# Designing a nanobody against small nuclear ribonucleoprotein F

The target is small nuclear ribonucleoprotein F: QSLPLNPKPFLNGLTGKPVMVKLKWGMEYKGYLVSVDGYMNMQLANTEEYIDGALSGHLGEVLIRCNNVLYIRGVEEEEEDGEMRE

The starting nanobody, numbered sequentially along its chain, is: QVQLQESGGGLVQPGGSLRLSCAASGDFNDNYDVGWYRQAPGHQRELVAVKNVDGSEKYTESVKGRFTISRDNARKMVYLQMNSLKPEDTAVYYCNAIIFRISSGVLYFYDYWGQGTQVTVSS

Folding the sequences together gives this model.
Amino acid sequence: QSLPLNPKPFLNGLTGKPVMVKLKWGMEYKGYLVSVDGYMNMQLANTEEYIDGALSGHLGEVLIRCNNVLYIRGVEEEEEDGEMRE
Amino acid sequence: QVQLQESGGGLVQPGGSLRLSCAASGDFNDNYDVGWYRQAPGHQRELVAVKNVDGSEKYTESVKGRFTISRDNARKMVYLQMNSLKPEDTAVYYCNAIIFRISSGVLYFYDYWGQGTQVTVSS
């Protein structure tokens, strides 16, 4: 859709939630979106780095500059695999 | 789908002024960040100025107080006013836009670049 889009409402809706951020450079970061500043920089907490789909490290707090981003989406919080019942 | 075209570069004496223009065309809305970058021979492309969708601006330290980024959304134009030019400002200047779109719950950042315009500051 080509309607005007201010990205701040979308990002505000993700604040405090788990997100996946894909960078132009190929890596992905999965973590909690803590804040977004006026320059669209995004701070993530409890951040895991993925390269080619594989976990490559745990980075903790990460600041992601807007110009490095391809996309951001929410990640549904899925429960850890439940223990087998019965 | 989005095209950016710079103009206004040229040869100018030290201390002079120049105004770069960037015309945007194609299928986009007005919610995008704009910026100017420059690249001198043998150097990496560097940020010069950014104007975000909320109107905030950021400048690299070496141009603060001398350069001003602005935009005219009605005309789909982005400008860089360059004052007090120095030889070290010599470079190819590139217009950049980051366009935001949402599709299926994903916020996409689309990065577009112009082909560049040469600025040469020499005595």
């Amino acid at each position: 859709q080509s309607l005007p889009l201010n990205p701040k409402p979308f990002l505000n809706g993700l604040t405090g939630k788990p997100v996946m951020v894909k960078l132009k450079w190929g890596m992905e970061y999965k973590g909690y979106l803590v804040s977004v500043d006026g320059y669209m920089n995004m701070q993530l907490a409890n951040t895991e780095e993925y390269i080619d789909g594989a976990l490559s490290g745990h980075l903790g707090e990460v600041l992601i500059r807007c110009n490095n981003v391809l996309y951001i989406r929410g990640v549904e919080e899925e429960e850890e695999d439940g223990e087998m019942r019965e | 789908q989005v095209q950016l075209q710079e103009s206004g570069g040229g040869l100018v004496q030290p201390g002079g002024s120049l105004r770069l223009s960037c015309a945007a065309s194609g299928d986009f809305n007005d919610n995008y960040d704009v910026g100017w970058y420059r690249q001198a021979p043998g150097h990496q492309r560097e940020l010069v100025a950014v104007k975000n969708v909320d109107g905030s601006e950021k400048y690299t330290e070496s141009v603060k107080g001398r350069f001003t980024i602005s935009r005219d959304n009605a005309r789909k134009m982005v400008y860089l006013q360059m004052n007090s030019l120095k030889p070290e400002d010599t470079a190819v200047y590139y217009c950049n836009a980051i366009i935001f779109r949402i599709s299926s719950g994903v916020l996409y950042f689309y990065d577009y670049w112009g082909q560049g315009t040469q600025v040469t500051v020499s005595s």

All structures and binding effects described here are computed, and none has been measured.

Step 1. F100Y+L107S is predicted to weaken binding greatly. In the parent sequence, the best design so far, both residues belong to CDR3, the nanobody's third binding loop. Phe100 rests against the target's Pro7 and Met40. Leu107 sits among the target's Pro7, Phe10, Leu11 and Ile72, and its backbone hydrogen bonds to that of Ile72. The variant yields no reliable bound structure, so its contacts cannot be read. Both changes put a hydroxyl against a nonpolar surface, and serine also removes much of leucine's bulk. Either could be responsible, and neither is kept.

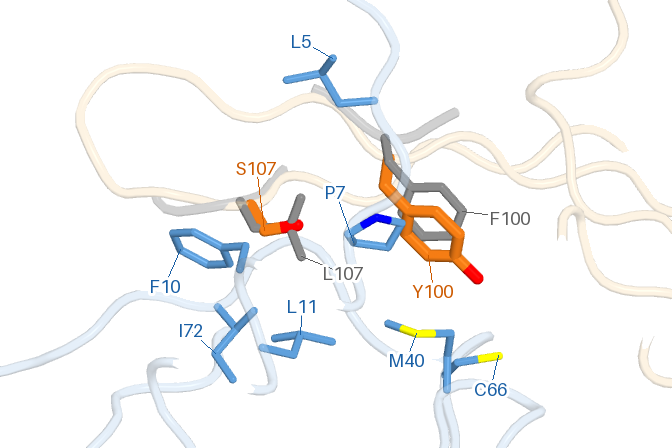
L107S and F100Y near target Pro7, Phe10, Leu11, Met40 and Ile72, with old side chains in gray, new ones in orange and target residues in blue. Dashes in these pictures mark polar contacts in a single prediction; the discussion ignores those that don't recur across predictions.

Step 2. With S56A, in CDR2, predicted binding is stronger. Ser56 lies against the target's Tyr39, whereas Ala56 hydrogen bonds to that residue through its backbone. Elsewhere, binder Asn52 gains a hydrogen bond to the backbone of target Gly38, and binder Ile98 meets target Cys66. A methyl group cannot form hydrogen bonds, so the benefit probably comes from the way the loop settles once the hydroxyl is gone. Ala56 joins the parent sequence.

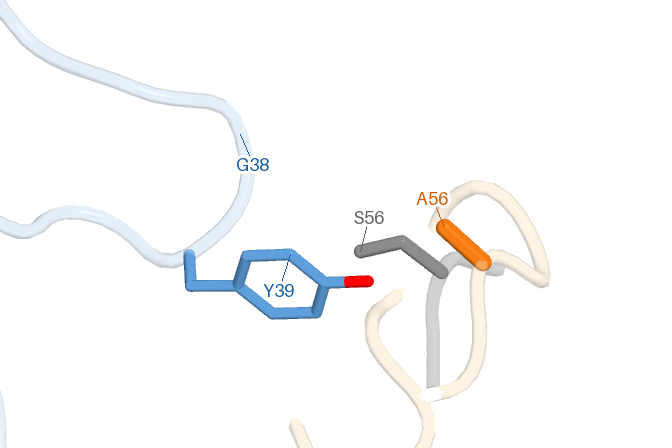
S56A beside target Gly38 and Tyr39.

Step 3. Y108F leaves predicted binding about the same. This CDR3 residue leans on the target's Tyr71 with or without its hydroxyl, which suggests that the ring supplies the contact. The parent sequence retains Tyr108.

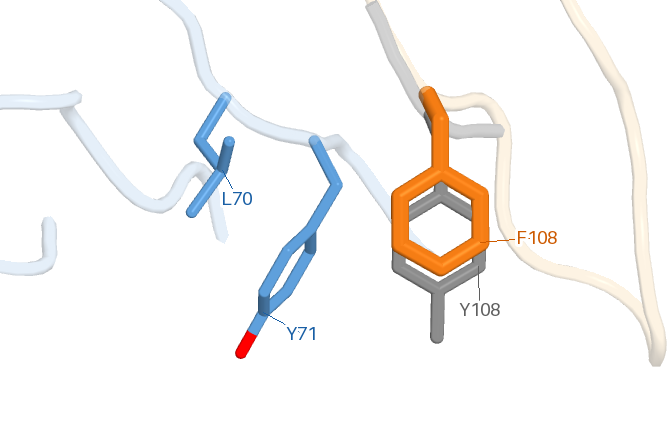
Y108F with target Leu70 and Tyr71.

Step 4. D33N, in CDR1, is predicted to stabilize the complex. Asp33 only grazes the target's Tyr39, but Asn33 forms a hydrogen bond to its backbone. The two side chains are nearly the same size, yet the amide can donate a hydrogen bond and costs less to shield from water than a charged carboxylate. Either property could explain the gain. Binder Asp111 also settles against target Lys24, its existing salt bridge partner. Asn33 is carried forward.

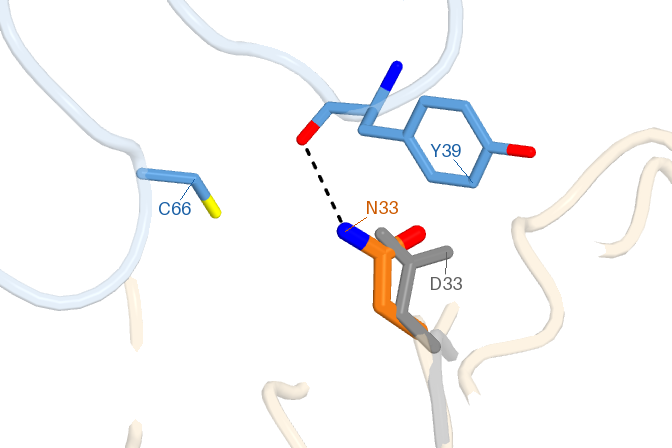
D33N near target Tyr39 and Cys66.

Step 5. D54W+R101Q+G105Q comes out behind in the prediction. Asp54, in CDR2, forms a salt bridge with the target's Lys8. Tryptophan spreads across target Asn6, Lys8 and Met40 but has no charge to offer the lysine. In CDR3, position 101 loses a faint contact with target Leu3, and position 105 stays at the fringe of the interface. The lost charge pair is the most evident explanation, although the other changes may contribute. All three are dropped.

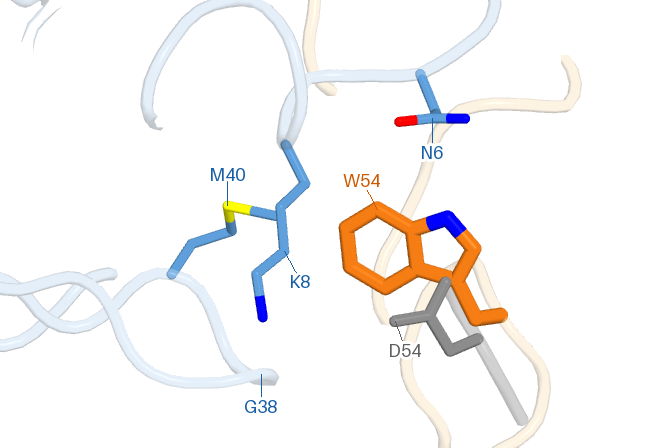
D54W with target Asn6, Lys8, Gly38 and Met40.

Step 6. E57A makes little difference to predicted binding. Glutamate and alanine alike just brush the target's Tyr39 from CDR2, so this charge appears to do little at the interface. Glu57 stays.

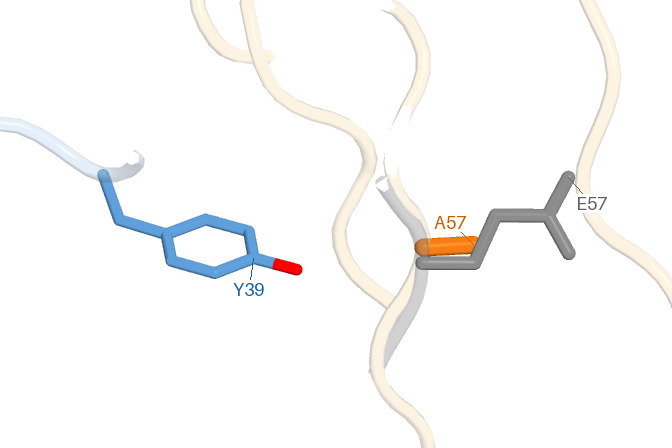
E57A near target Tyr39.

Step 7. For N52H, predicted binding is weaker. Asn52, in CDR2, fits against the target's Gly38 and Tyr39 and hydrogen bonds to the Gly38 backbone. Histidine loses that bond and makes only glancing contact with target Gly38 and Met40. Its ring can form hydrogen bonds in principle, but it is bulkier and probably cannot place a donor where the small amide does. Asn52 is retained.

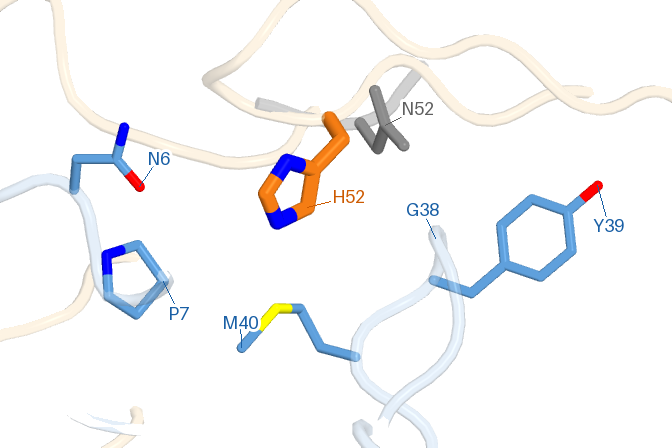
N52H among target Pro7, Gly38, Tyr39 and Met40.

Step 8. N29T+R101N+S103N is predicted to destabilize the complex. Thr29, in CDR1, touches the target's Pro4 as Asn29 does. In CDR3, position 101 trades a faint contact with target Leu3 for one with Leu5, and position 103 has no lasting contact in either form. Binder Asn31 loses its contact with target Pro7, which may reflect a shift in CDR1, but the contacts do not identify the change responsible. The parent sequence stands.

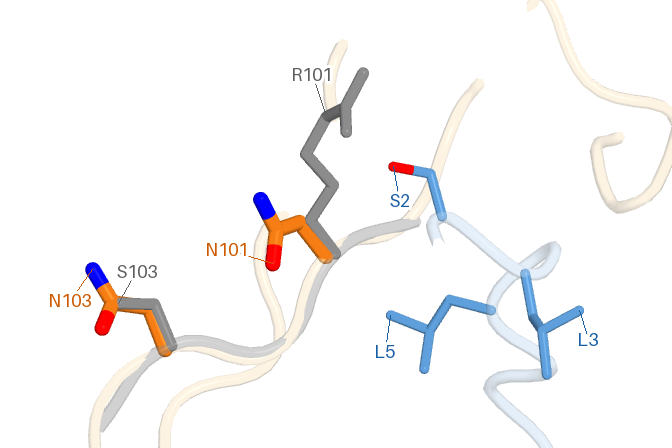
R101N and S103N near target Ser2, Leu3 and Leu5.

Step 9. V53Y, in CDR2, is predicted to weaken binding. Val53 scarcely reaches the target's Met40. Tyrosine lies against target Asn6, Pro7 and Met40 and hydrogen bonds to Asn6, while the backbone of binder Glu57 gains a hydrogen bond to target Tyr39. These added contacts do not explain the loss. The large, rigid ring may carry a cost in fit or in displaced water, a reminder that touching more of a target need not help. Val53 remains for now.

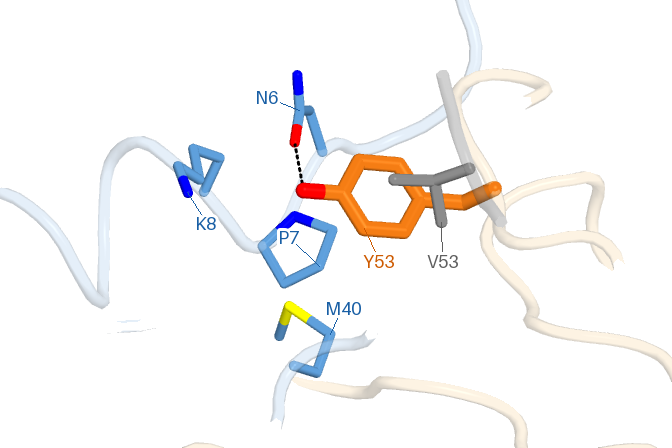
V53Y with target Asn6, Pro7, Lys8 and Met40.

Step 10. V53L+D111E comes out ahead in the prediction. Leucine reaches farther than valine and rests on the target's Lys8 and Met40, without tyrosine's ring or hydroxyl. In CDR3, Glu111 preserves the salt bridge that Asp111 makes with target Lys24, although it no longer lies as snugly against that residue. A better nonpolar fit at position 53 is plausible, but so is a benefit from the longer acid, and their effects cannot be separated. Both enter the parent sequence.

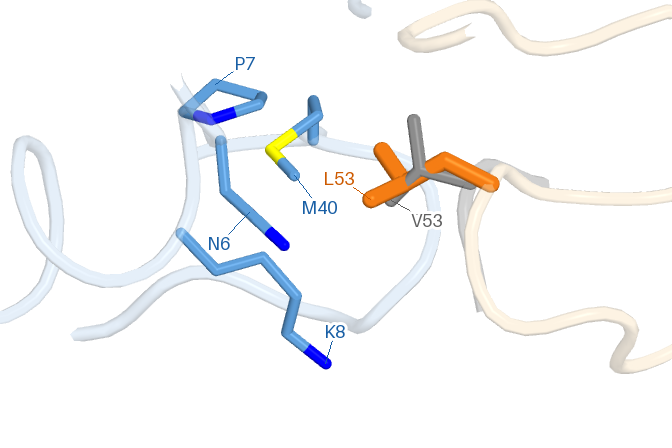
V53L with target Asn6, Pro7, Lys8 and Met40.

Step 11. With A56L+L107P, predicted binding is far weaker. Leu56 presses on the target's Tyr39, which Ala56 by now only skims. Pro107 keeps contact with target Phe10 but loses Pro7, Leu11 and Ile72, along with the backbone hydrogen bond to Ile72. Proline has no backbone NH and restricts the chain's shape, so it is poorly suited to pairing with a target strand. The contacts of binder Asn29 and Asn31 also rearrange, and binder Leu53 leaves target Lys8. Both this step and step 1 replace Leu107 and suffer large predicted losses, which implicates that residue, though neither changes it alone. The pair is discarded.

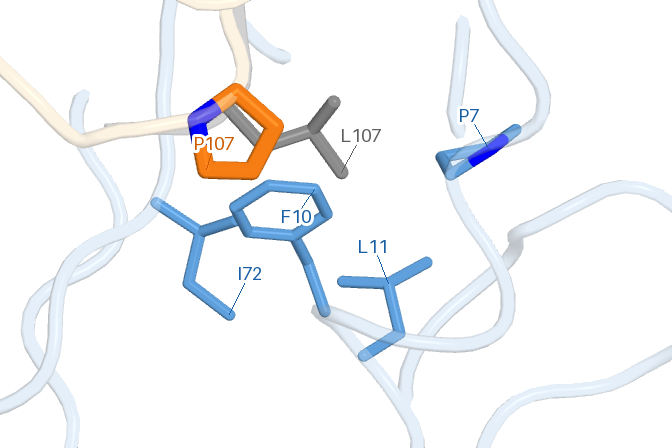
L107P with target Pro7, Phe10, Leu11 and Ile72.

Step 12. I99V is about neutral in the prediction. Neither side chain makes lasting contact with the target from this CDR3 position. Binder Leu53 again moves off target Lys8, here with no evident cost, suggesting that this contact is dispensable. Ile99 stays.

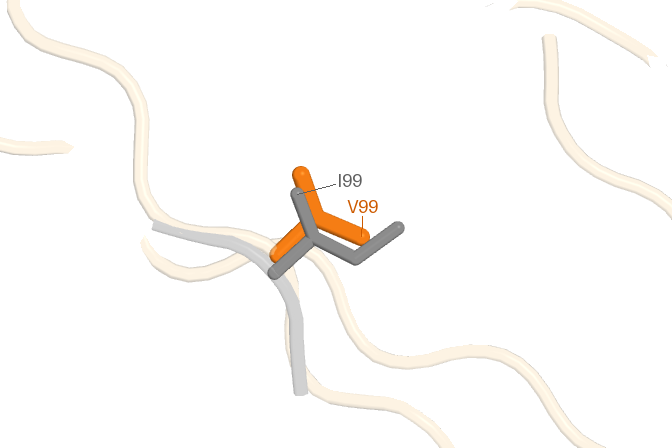
I99V, with no target residue close enough to be drawn.

Step 13. F28I+S103R+S104G leaves predicted binding essentially level. Position 28 in CDR1 and positions 103 and 104 in CDR3 stay clear of steady contact before and after. Binder Phe109 loses its packing against target Leu70, without an apparent net penalty. The parent sequence is unchanged.

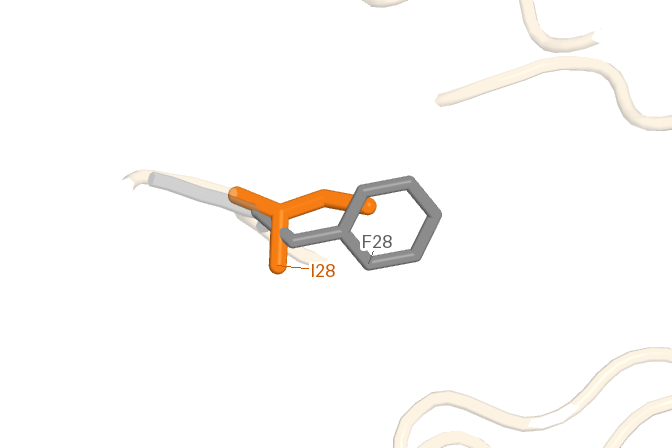
F28I, with no target residue within drawing range.

Step 14. F28I on its own has no clear effect on predicted binding. Neither the ring nor the branched chain engages the target. Together with step 13, this suggests that the changes at 103 and 104 are also roughly neutral as a pair. Phe28 is kept at this point.

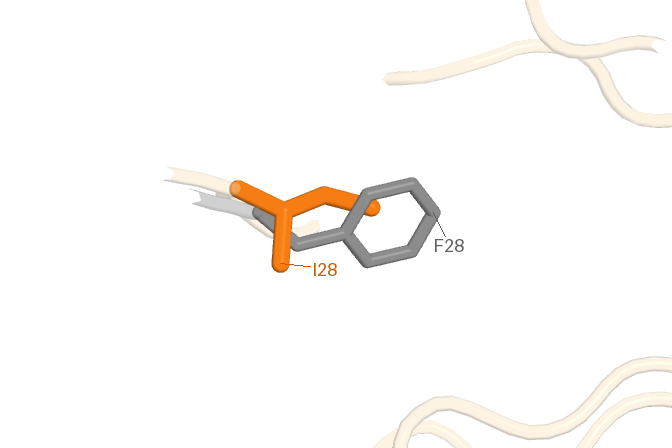
F28I alone, with no nearby target residue to show.

Step 15. A56G comes out about even with the parent sequence in the prediction. Where Ala56 makes only slight contact, the backbone of Gly56 hydrogen bonds to the target's Tyr39, as does that of binder Glu57. Glycine's flexibility may permit these bonds while making the loop more costly to order. The result also suggests that the alanine methyl is not itself the source of the gain in step 2. Ala56 remains.

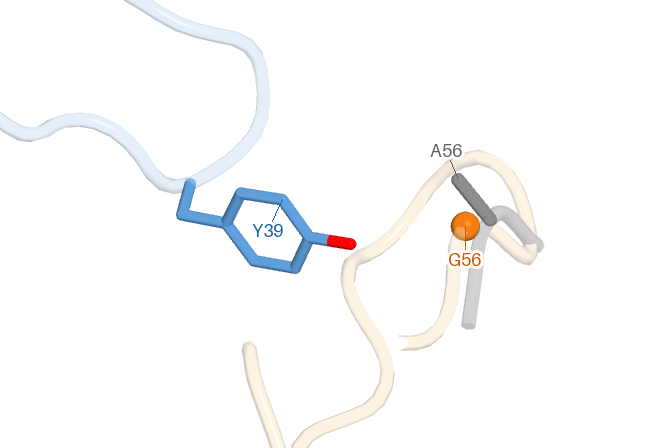
A56G beside target Tyr39.

Step 16. L53Q+D54G is predicted to destabilize the complex. Gln53 gives up leucine's contacts with the target's Lys8 and Met40, instead touching Pro7 and hydrogen bonding to Asn6. Gly54 loses both the packing and the salt bridge that Asp54 has with target Lys8. This echoes step 5, which removes the same salt bridge, and step 9, in which a hydrogen bond to target Asn6 also accompanies weaker predicted binding. Either change could contribute, and neither is adopted.

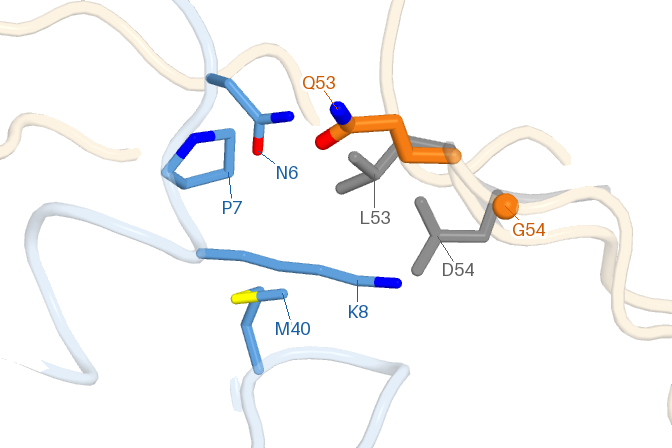
L53Q and D54G near target Asn6, Pro7, Lys8 and Met40.

Step 17. F28I+V34A+S103R is predicted to strengthen binding. None of these positions, 28 and 34 in CDR1 or 103 in CDR3, holds a steady contact with the target before or after, and binder Leu53 loses its contact with target Lys8. The contacts therefore leave the gain unexplained. F28I and S103R appear in earlier neutral variants, which points toward V34A, perhaps through an effect on loop positioning. However, V34A is never tested alone, and the combination may be what matters. All three are carried forward.

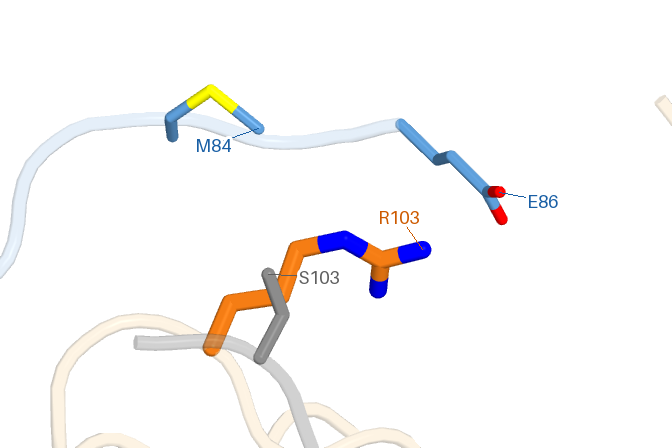
S103R with target Met84 and Glu86.

Step 18. With Y110G, predicted binding is much the same. Neither residue has a lasting target contact from this CDR3 position, and binder Phe100 slips away from target Cys66 at no clear cost. Even a large ring can apparently be removed when it lies outside the contact surface. The parent sequence keeps Tyr110.

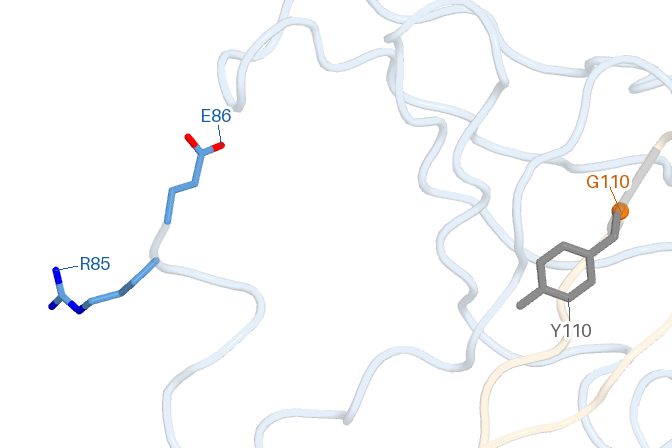
Y110G with target Arg85 and Glu86.

The best design overall comes from step 17 and carries F28I+D33N+V34A+V53L+S56A+S103R+D111E. Its interface is modelled with confidence, and its predicted binding is far stronger than that of the starting nanobody.

Its sequence is: QVQLQESGGGLVQPGGSLRLSCAASGDINDNYNAGWYRQAPGHQRELVAVKNLDGAEKYTESVKGRFTISRDNARKMVYLQMNSLKPEDTAVYYCNAIIFRIRSGVLYFYEYWGQGTQVTVSS

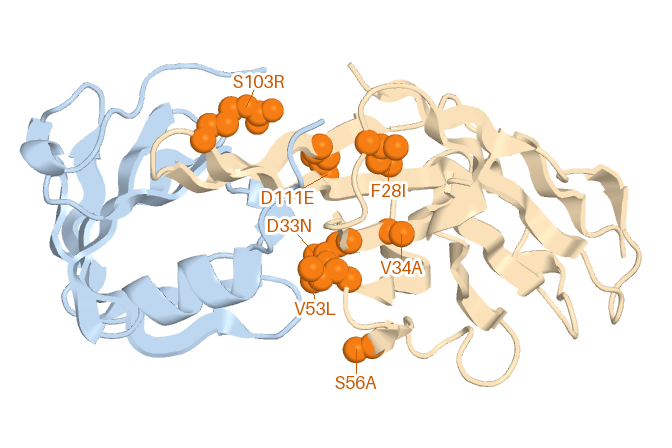
The whole final complex, with the target in pale blue, the binder in pale orange and the side chains that differ from the start as orange spheres.

For this target, the predictions favor a nonpolar CDR3 surface with intact backbone pairing. Binder Leu107 covers target Pro7, Phe10, Leu11 and Ile72, supported by binder Phe100 and Ile102. Binder Phe109 lies against target Met40, Cys66 and Val69, and the backbones of residues 107 and 109 bond to target Ile72 and Leu70. At binder position 108, either tyrosine or phenylalanine serves against target Tyr71.

Around this core, the predictions favor small amides at binder positions 33 and 52, which bond to the backbone of target Tyr39 and Gly38, and alanine or glycine at 56. Leucine at 53, finally resting on target Pro7, and acids at 54 and 111, facing target Lys8 and Lys24, are also favored, though the evidence for these comes from combined changes. The predictions argue against histidine at 52 and tyrosine at 53. With less certainty about the individual changes, they also argue against glutamine at 53, removing the charge at 54, tyrosine at 100, and especially serine or proline at 107.